A nanobody against the iron-sulfur assembly protein IscA, one change at a time

The target is the Fe-S cluster assembly iron-binding protein IscA from Bacillus, a protein that helps build iron-sulfur clusters. The binder is a nanobody, a single antibody domain that grips mainly with three loops, CDR1, CDR2 and CDR3. Every structure, contact and outcome here is a model's reasonable guess, not a laboratory measurement. Residues are numbered straight along each chain, not by an antibody scheme.

Target sequence: MFTITNAAQEVLERAIKQEQQNEDEKLYVRLAIGISSCTPQLLTLSLEEKPIRGDQVYPFDHIDILIHEDEFKYFHHKQLDYIRDALGEARFQLIKL
Starting binder sequence: QVKLQESGGGLVQPGESLTLSCAVSVRILRINVLGWYRQAPGKQREMVASINPLFYEKYLDSVKGRFTVSRDNTKNTVKLQMNSLKPEDTAIYYCNANKFLSGDEEDYWGQGTQVTVSS

Backbone model:
């Protein structure tokens, strides 16, 4: 099961409103796990105009989230939250349910 | 496939400013991290500034307060405003885009633009 907090949804809804070309444009939030030779595994986010093959759409009250089927294992029993860390910097974080 | 094209490099005097621009072939809101790297002769390429379209900017310590990364979604560009330029900022500057899908990193680079600050 994958869920999001109200705090995360509110921030993502604002981001969509800032980026959409008009109120009628549908934007999705893609969640992904970044893996590179130079950085540790990191949660990343982007916006998309439409799903691609292999995407699962997770509808919430005000936003839709995309997770690609190859990445389901990273999001199983997780909740997306929006927090400020010990340095006061805002970030998204996956929390175990 | 994401294509990147830098512009705005040139020769300047110490203390002057330049604005680099990078044209991106897709809407930049789709890219997880956009950034600027530089490489001086005989040195390793280093990250100068990066921007996640939704969340935050990062900077190399030696450019903090002088350089600002920004984006323009309407023009599909990312910019680097470089103020108070110093001779040590002389390098080829590269635009970079990282896109993550299905756990794999897709890493795209421009051809670079030369910035020279006279000594």
């Amino acid at each position: 099961m994958f869920t999001i907090t109200n705090a995360a949804q509110e921030v993502l809804e604002r981001a969509i409103k800032q980026e959409q070309q008009n109120e009628d444009e549908k934007l999705y939030v893609r969640l992904a796990i970044g893996i590179s030779s130079c950085t540790p595994q990191l949660l990343t986010l982007s916006l998309e105009e439409k799903p691609i093959r292999g995407d699962q759409v997770y509808p919430f009250d005000h936003i839709d989230i995309l997770i690609h089927e190859d990445e389901f294992k990273y999001f199983h029993h997780k909740q997306l939250d929006y927090i400020r860390d010990a340095l006061g910097e805002a970030r998204f974080q996956l929390i175990k349910l | 496939q994401v294509k990147l094209q830098e512009s705005g490099g040139g020769l300047v005097q110490p203390g002057e400013s330049l604005t680099l621009s990078c044209a991106v072939s897709v809407r930049i809101l789709r890219i997880n991290v956009l950034g600027w790297y530089r490489q001086a002769p005989g040195k390793q390429r280093e990250m100068v500034a990066s921007i996640n379209p939704l969340f935050y900017e990062k900077y190399l310590d030696s450019v903090k307060g002088r350089f600002t990364v920004s984006r323009d979604n309407t023009k599909n560009t990312v910019k680097l405003q470089m103020n108070s330029l110093k001779p040590e900022d002389t390098a080829i500057y590269y635009c970079n885009a990282n896109k993550f899908l299905s756990g794999d990193e897709e890493d795209y680079w421009g051809q670079g633009t030369q910035v020279t600050v006279s000594s």

The starting design sits on target strands rich in leucine, ringed by acidic residues. In CDR1, the binder's R27 and R30 form salt bridges with target acids (E25 and E49 for R27, E49 for R30), L29 pairs backbone to backbone with the target's L47, and N32 hydrogen-bonds to T44 and to the backbone of L45. In CDR2, L54 and F55 lie on the target's L45. In CDR3, K99 pairs with the target's E48, F100 rests on G34 and T44, L101 on R30 and I52, and S102 and G103 sit near the acidic D70 and E71. From the framework, R71 and N73 hold the target's E19.

Each step below makes one or more changes to the working design, the best design so far.

Q: Say whether L29->A with F100->Y hurts or helps the binder's predicted binding to the target. In CDR1, L29 lies on the target's L27 and L47 and pairs with L47 through the backbone; in CDR3, F100 rests on G34 and T44.
A: Helps, by the prediction, and both changes join the working design. A29 keeps the backbone pairing and now touches the target's E19 and L47, while Y100 stays on G34 and T44. Nearby in CDR2, P53 gains L45, L54 gains F92, and F55 moves from L45 and F92 to Q18. N73 loses its hydrogen bond to E19. Perhaps the smaller alanine lets CDR2 settle closer, but the two changes came together and can't be credited separately.

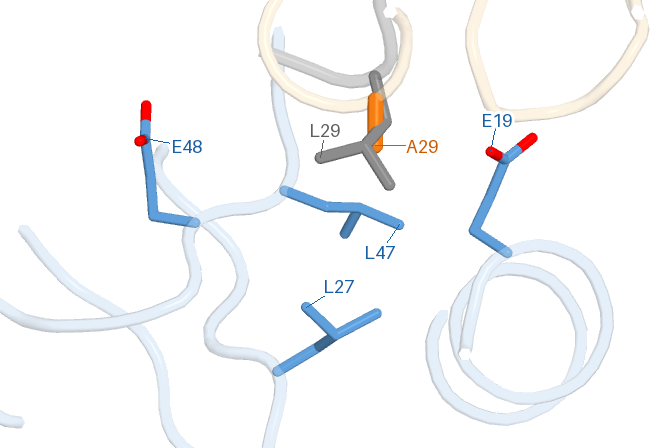
L29->A near the target's E19, L27, L47 and E48, with the old side chain gray, the new one orange and the target blue. These views use one predicted model apiece and draw its polar contacts as dashes; the text goes by what most predictions agree on, which may be fewer bonds.

Q: What happens to predicted binding in the F55->Y, S102->D variant? F55, in CDR2, now rests on the target's Q18. S102, in CDR3, hydrogen-bonds to H68 and lies against D70.
A: It likely goes down, and by a lot, so the working design stays as it was. The model can't settle on a reliable placement for this variant, so there are no new contacts to read. One plausible reason is charge: D102 would put a negative group beside the target's own D70 and E71, where like charges repel. The tyrosine may also matter, and this step can't tell.

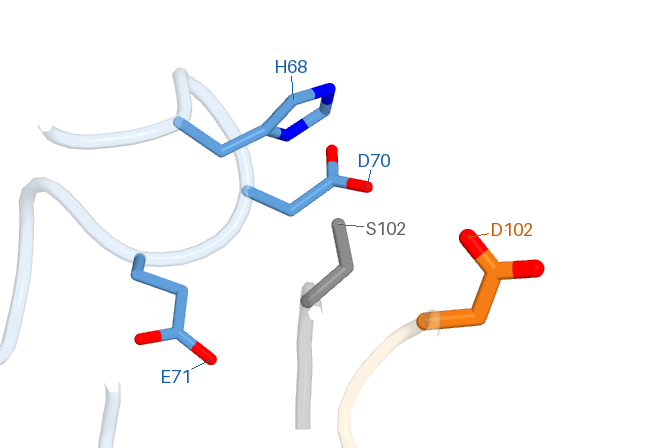
S102->D laid onto the earlier design's pose, near the target's H68, D70 and E71.

Q: Could you be kind and say whether after S102->G the binder is predicted to attach to the target better than before? The same S102 is changed, this time alone and to the smallest residue.
A: Yes, it is predicted to attach better, and G102 is carried forward. The glycine makes only slight contact with H68, D70 and E71, yet its neighbor L101 now reaches H68. The price is the salt bridge from the binder's R30 to E49 and the backbone hydrogen bond from G103 to E71. Glycine's small size may give the loop room to bring L101 in, which would outweigh those losses.

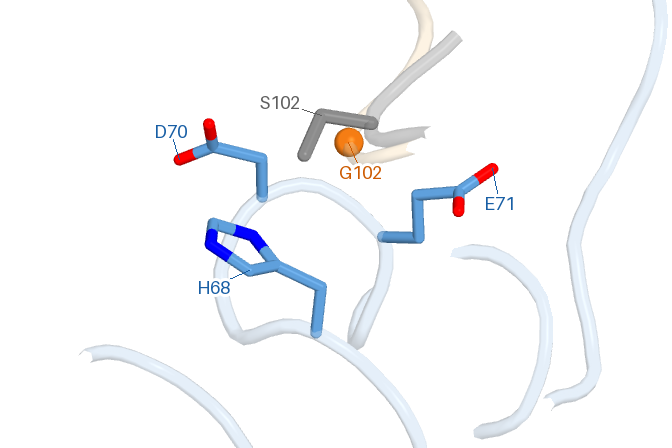
S102->G near the target's H68, D70 and E71.

Q: Say whether L101->W with G103->R hurts or helps the predicted binding. Both are in CDR3: L101 lies on the target's R30, I52 and H68, while G103 only grazes E71.
A: Hurts, according to the model, and neither change is kept. W101 holds on to I52 alone, and R103 rests on D70 without a salt bridge. The binder's R30 regains its salt bridge to E49, but K99 now sits near the target's R30, a like charge, even as it hydrogen-bonds to S46. Y56 loses its hydrogen bond to the target's Y82, N73 its bond to the backbone of Q18, and Y100 its contact with T44. Tryptophan may simply be too bulky here, though the arginine came with it.

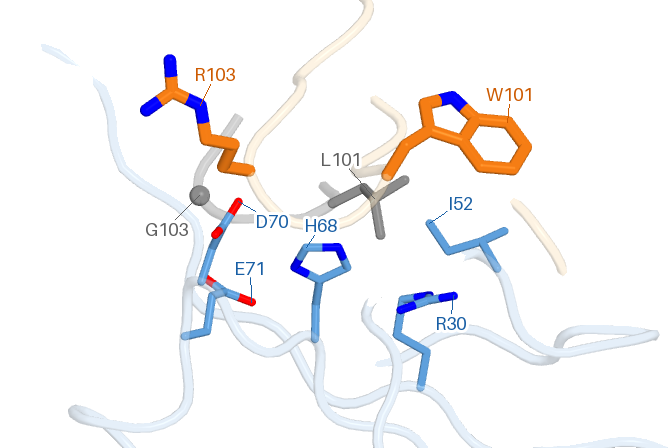
L101->W and G103->R near the target's R30, I52, H68, D70 and E71.

Q: What happens to predicted binding in the R30->S variant? In the working design, this CDR1 arginine makes only light contact with the target's S46, L47, E48 and E49.
A: It likely stays put, and the working design keeps R30. S30 grazes S46, L47 and E48, and N73 loses its hydrogen bond to the backbone of Q18 and its contact with E19. The arginine's charge was not forming a salt bridge in this pose, which may be why losing it costs so little.

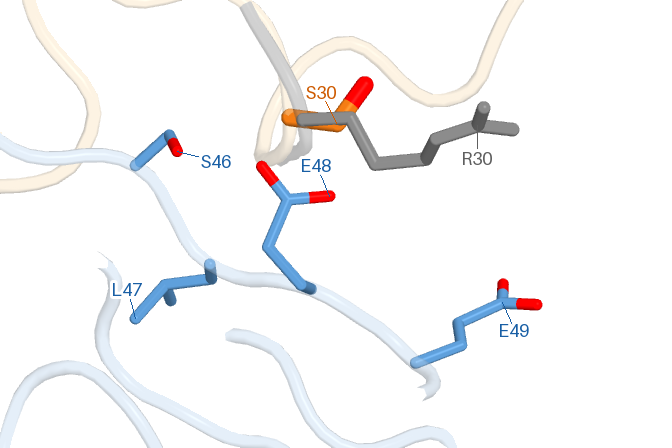
R30->S near the target's S46, L47, E48 and E49.

Q: Could you be kind and say whether after R27->Y and Y56->M the binder is predicted to attach better than before? R27, in CDR1, forms salt bridges with the target's E25 and E49, hydrogen-bonds to the backbone of E19 and lies on Q21. Y56, in CDR2, hydrogen-bonds to Y82 and rests on A90.
A: No, it is predicted to attach far less well, and both changes are dropped. The variant has no placement the model trusts. Tyrosine carries no positive charge to answer the target's glutamates, and methionine has no hydroxyl for hydrogen bonding. Either loss could matter, and the step doesn't separate them.

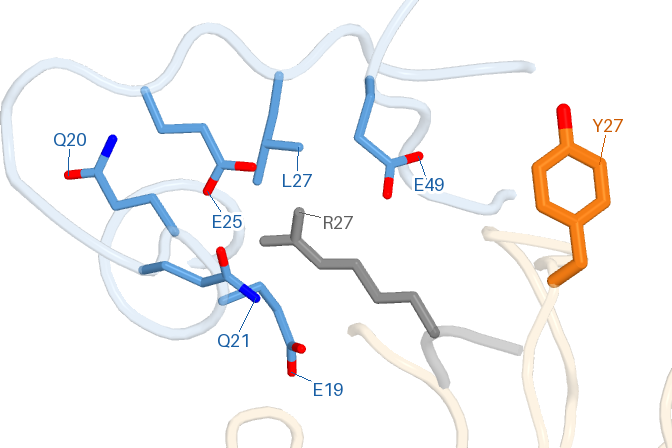
R27->Y laid onto the earlier design's pose, near the target's E19, Q20, Q21, E25, L27 and E49.

Q: Say whether I31->L with F55->G hurts or helps the predicted binding. I31, in CDR1, only brushes the target's S46; F55, in CDR2, rests on Q18.
A: Hurts, and the predicted loss is large, so the working design stands. Again the model finds no dependable placement. The contacts don't explain so steep a fall, since neither original residue holds much of the target.

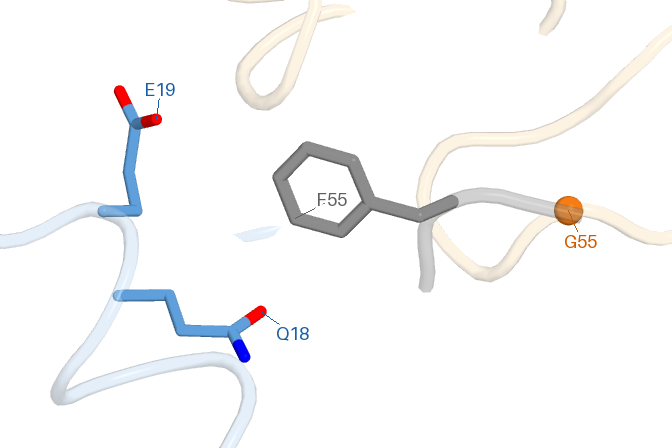
F55->G near the target's Q18 and E19.

Q: What happens to predicted binding in the R30->S, F55->G variant? The binder's R30 still has only light contact with S46, L47, E48 and E49, and F55 still rests on Q18.
A: It likely stays put, and neither change is adopted. S30 stays lightly near S46, L47 and E48, G55 has no lasting contact with the target, and N73 loses its hydrogen bond to the backbone of Q18. So F55 seems dispensable, at least beside S30. That casts some suspicion on I31->L in the previous step, without proving it.

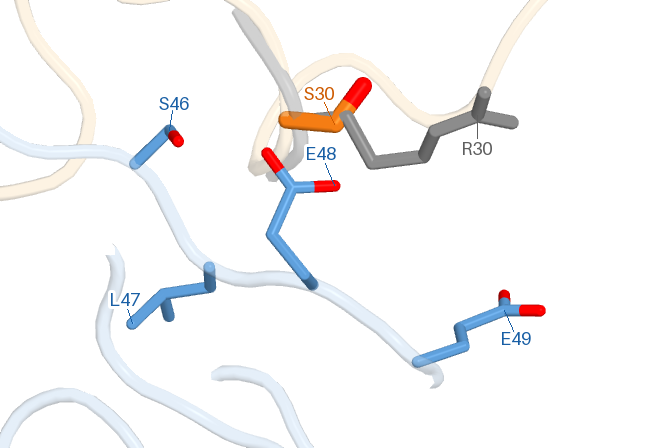
R30->S near the target's S46, L47, E48 and E49.

Q: Could you be kind and say whether after R30->S and P53->V the binder is predicted to attach better than before? R30 is as before, and P53, in CDR2, rests on the target's L45.
A: Yes, it is predicted to attach better, and both changes enter the working design. V53 covers L47 as well as L45, while S30 keeps its light contacts and N73 again loses the backbone of Q18. Since R30->S alone made no real difference, the gain probably belongs to valine, a nonpolar side chain facing two target leucines.

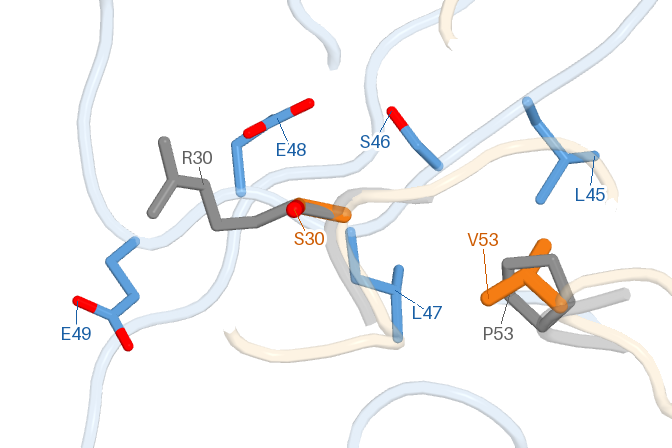
P53->V and R30->S near the target's L45, S46, L47, E48 and E49.

Q: Say whether I31->M with D104->E hurts or helps the predicted binding. I31, in CDR1, brushes the target's S46, and D104, in CDR3, has no steady contact with the target.
A: Neither, as far as the model can tell, and the working design is unchanged. M31 still only brushes S46 and E104 touches nothing steadily. K99 gains a hydrogen bond to S46 but comes near the target's R30, a like charge. Both changes preserve the general character of the side chain, nonpolar for one and acidic for the other, which fits the flat result.

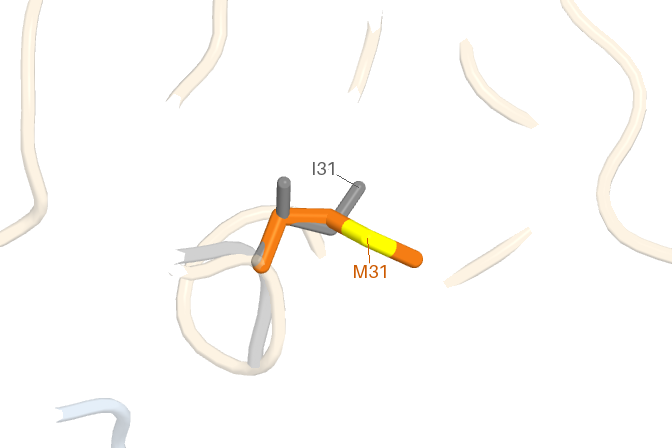
I31->M, with no target residue close enough to be drawn.

Q: What happens to predicted binding in the V33->I, F55->N variant? V33, in CDR1, has no steady contact with the target, and F55, in CDR2, rests on Q18.
A: It likely goes up, and both changes are carried forward. The new contacts are modest: I33 still touches nothing on the target, N55 only grazes Q18, and N73 loses its contact with E19. Asparagine's polarity may suit the polar Q18 better than a bare aromatic ring does, but I33 could equally be helping from inside the binder.

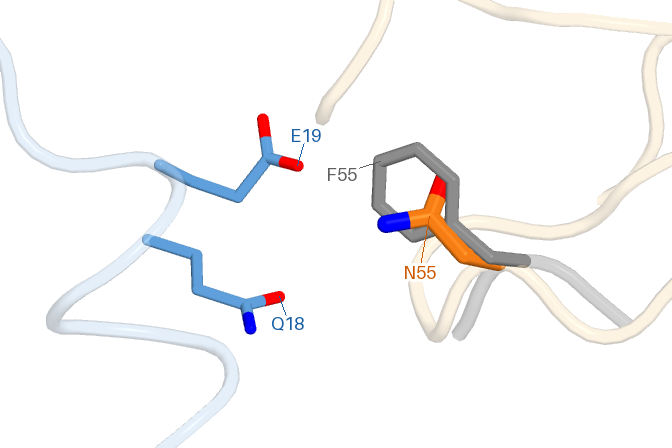
F55->N near the target's Q18 and E19.

Q: Could you be kind and say whether after I28->T and E57->T the binder is predicted to attach better than before? Neither I28, in CDR1, nor E57, in CDR2, has steady contact with the target.
A: No, about as before, so the working design keeps I28 and E57. The threonines make no steady contact either. G102 gains a backbone hydrogen bond to the target's E71, but the prediction shows no clear benefit. Changes away from the interface may well have little to act on.

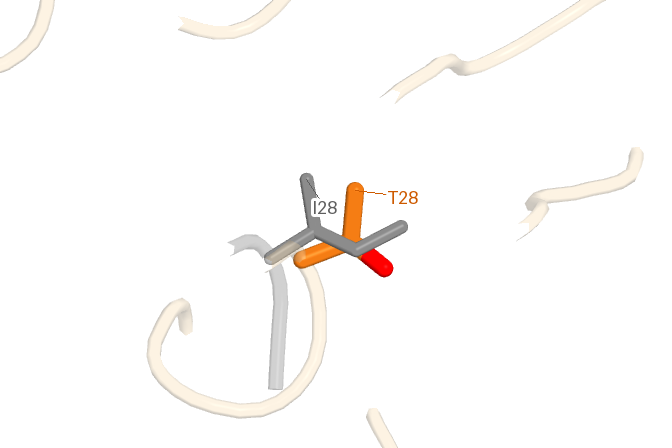
I28->T, with no target residue close enough to be drawn.

Q: Say whether L101->V with D104->R hurts or helps the predicted binding. In CDR3, L101 lies on the target's R30 and I52, while D104 has no steady contact.
A: Hurts, in the model's view, and the working design holds. The whole pose shifts. Neither V101 nor R104 finds a steady contact, and Y100 moves onto the target's R30, A32 and H68. N32 loses its hydrogen bonds to T44 and the backbone of L45, and L54 comes off L45. Valine is smaller than leucine and may leave this spot too weakly filled to hold the loop.

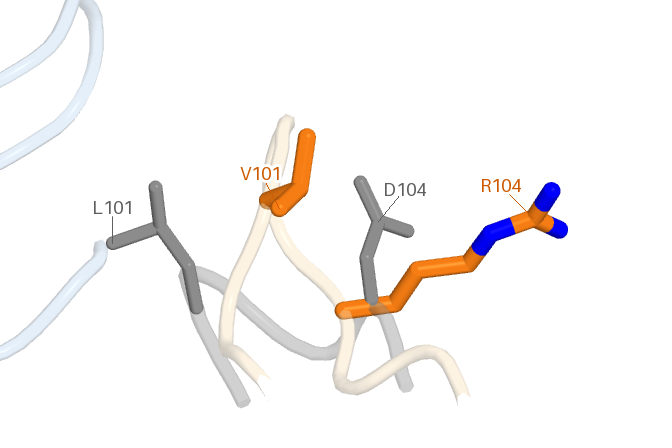
L101->V and D104->R, with the old binder laid onto the new pose and no target residue close enough to be drawn.

Q: What happens to predicted binding in the L101->V variant? This is the same leucine on the target's R30 and I52, now changed alone.
A: It likely goes down, and steeply, so L101 stays. V101 has no steady contact, Y100 slides onto the target's R30 and A32, and N32 trades its bonds to T44 and the backbone of L45 for one to S46. L54 again leaves L45. Alone, then, the shorter side chain seems unable to keep CDR3 in place.

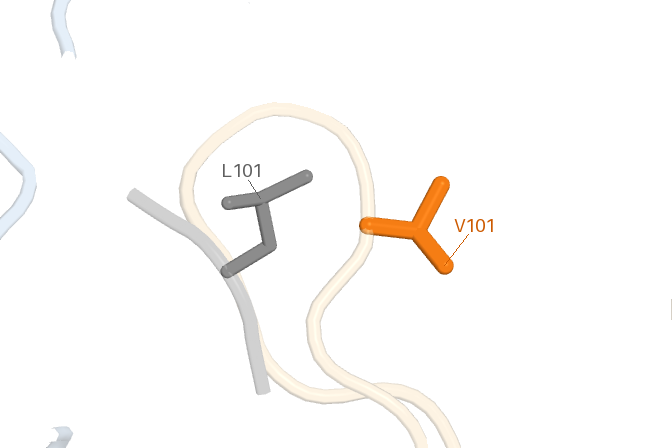
L101->V, with the old binder laid onto the new pose and no target residue close enough to be drawn.

Q: Could you be kind and say whether after E57->T and L101->V the binder is predicted to attach better than before? E57 has no steady contact with the target; L101 lies on R30 and I52.
A: No, it is predicted to attach far less well, and the working design stays. The contacts change just as they do with L101->V alone: V101 finds nothing steady, Y100 moves to R30 and A32, N32 switches to S46, and L54 leaves L45. The valine probably accounts for the drop, with T57 offering no rescue.

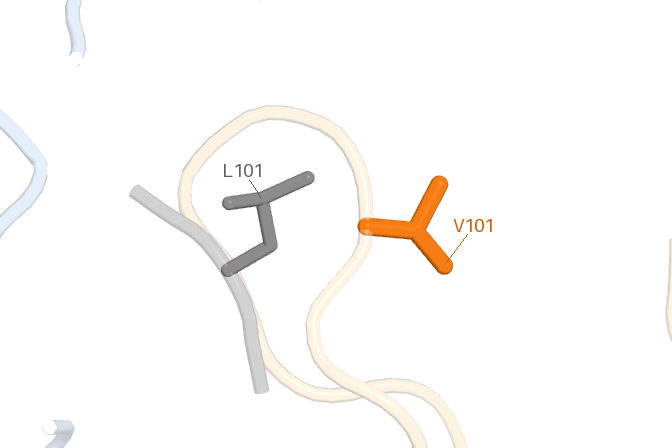
L101->V, with the old binder laid onto the new pose and no target residue close enough to be drawn.

Q: Say whether D104->R hurts or helps the predicted binding. D104, in CDR3, has no steady contact with the target, and here it changes alone.
A: Neither, by the prediction, and D104 stays for now. R104 finds no steady partner. An arginine near the target's acids looks attractive on charge alone, but a charge that never settles against its partner may add little.

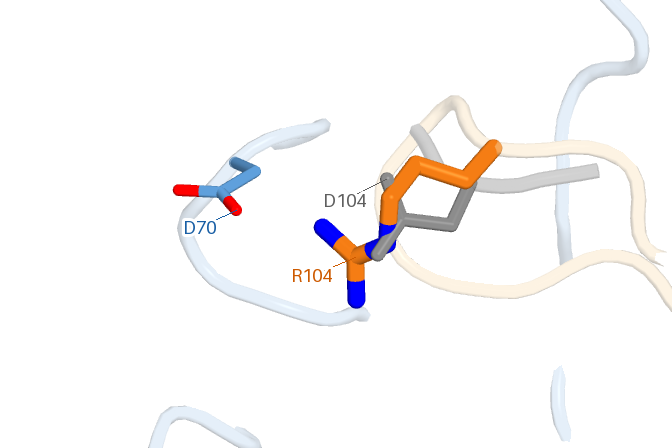
D104->R near the target's D70.

Q: What happens to predicted binding in the N98->L, L101->V, D104->R variant? All three are in CDR3. N98 and D104 have no steady contact with the target, and L101 lies on R30 and I52.
A: It likely goes up, and all three changes are adopted. V101 now rests on the target's R30 and H68, and R104 forms a salt bridge with D70. G102 makes a backbone hydrogen bond to E71, and R27 adds contact with L27. The L101->V, D104->R pair lost ground without N98->L, so L98 appears to make the difference. It touches nothing on the target, so this nonpolar residue may be steadying the loop from within.

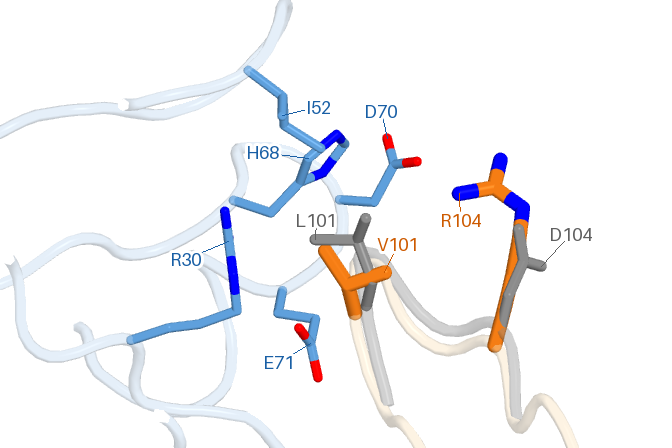
L101->V and D104->R near the target's R30, I52, H68, D70 and E71.

Q: Could you be kind and say whether after A29->R and G102->N the binder is predicted to attach better than before? A29, in CDR1, touches the target's E19 and L47 and pairs with L47 through the backbone. G102, in CDR3, has its backbone hydrogen bond to E71.
A: No, it is predicted to attach less well, and both changes are set aside. R29 gains much on paper: salt bridges with E25 and E49, a hydrogen bond to the backbone of E19, and contact with E19, L27 and L47, with the backbone pairing kept. N102 hydrogen-bonds to H68 and lies against it, and V53 touches E19. But R27 loses its bond to the backbone of E19, its contact with Q21 and its salt bridge with E25. The new arginine seems largely to take over partners that R27 already served, though N102 may share the blame.

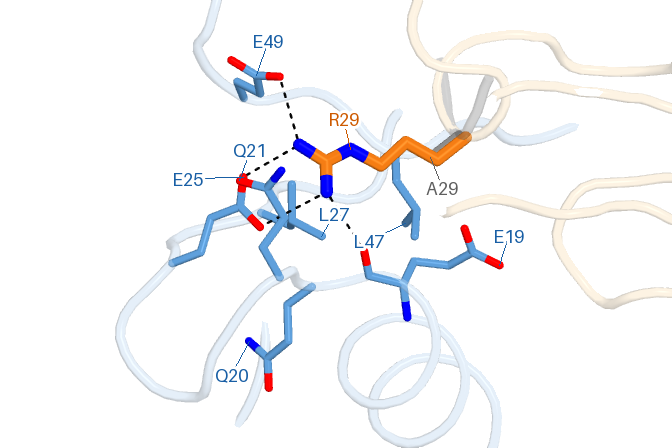
A29->R near the target's E19, Q20, Q21, E25, L27, L47 and E49.

The best design overall is therefore the one carrying N98->L, L101->V and D104->R on top of the earlier kept changes. It is predicted to bind far better than the starting design, and the model is confident of its interface.

Final binder sequence: QVKLQESGGGLVQPGESLTLSCAVSVRIASINILGWYRQAPGKQREMVASINVLNYEKYLDSVKGRFTVSRDNTKNTVKLQMNSLKPEDTAIYYCNALKYVGGREEDYWGQGTQVTVSS

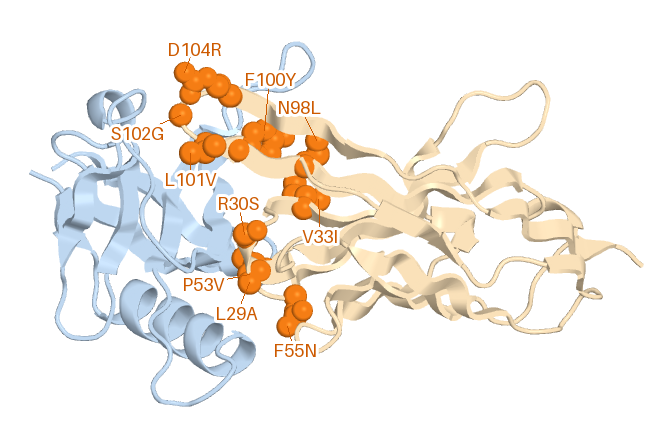
The whole final complex, with the target pale blue, the binder pale orange and the side chains that differ from the start as orange spheres.

What does this target want from a binder? The predictions favor a nonpolar center with well-placed charges around it. In CDR2, V53 and L54 cover the target's L45, with L47 and F92 beside it, and valine at 53 looks better than proline. In CDR1, a small alanine at 29 sits well in the final design beside the backbone pairing with L47, though it arrived together with Y100, which rests on G34 and T44. N32 supplies hydrogen bonds to T44 and the backbone of L45, and these vanish in the poses where L101->V fails.

Around that center, the target's acids call for positive side chains: R27 for E25 and E49, R71 for E19, K99 for E48 and R104 for D70. Placement matters as much as charge. R104 does little until the loop around it changes, R30 can become serine at no clear cost, and the arginine tried at 29 seems to compete with R27.

Position 102 favors glycine, the one change there tested alone. Aspartate beside D70 and E71 is a poor bet on charge grounds, and asparagine also came with a loss, though each arrived with another change. Position 101 needs a nonpolar side chain of modest size, matched to its loop: leucine suits N98, valine works with L98 and R104, and tryptophan fared worse alongside R103. Position 55 doesn't need its aromatic ring, and asparagine is acceptable there. The general lesson is to judge a contact by what it costs its neighbors, and to try loop residues together when one change alone unsettles the pose.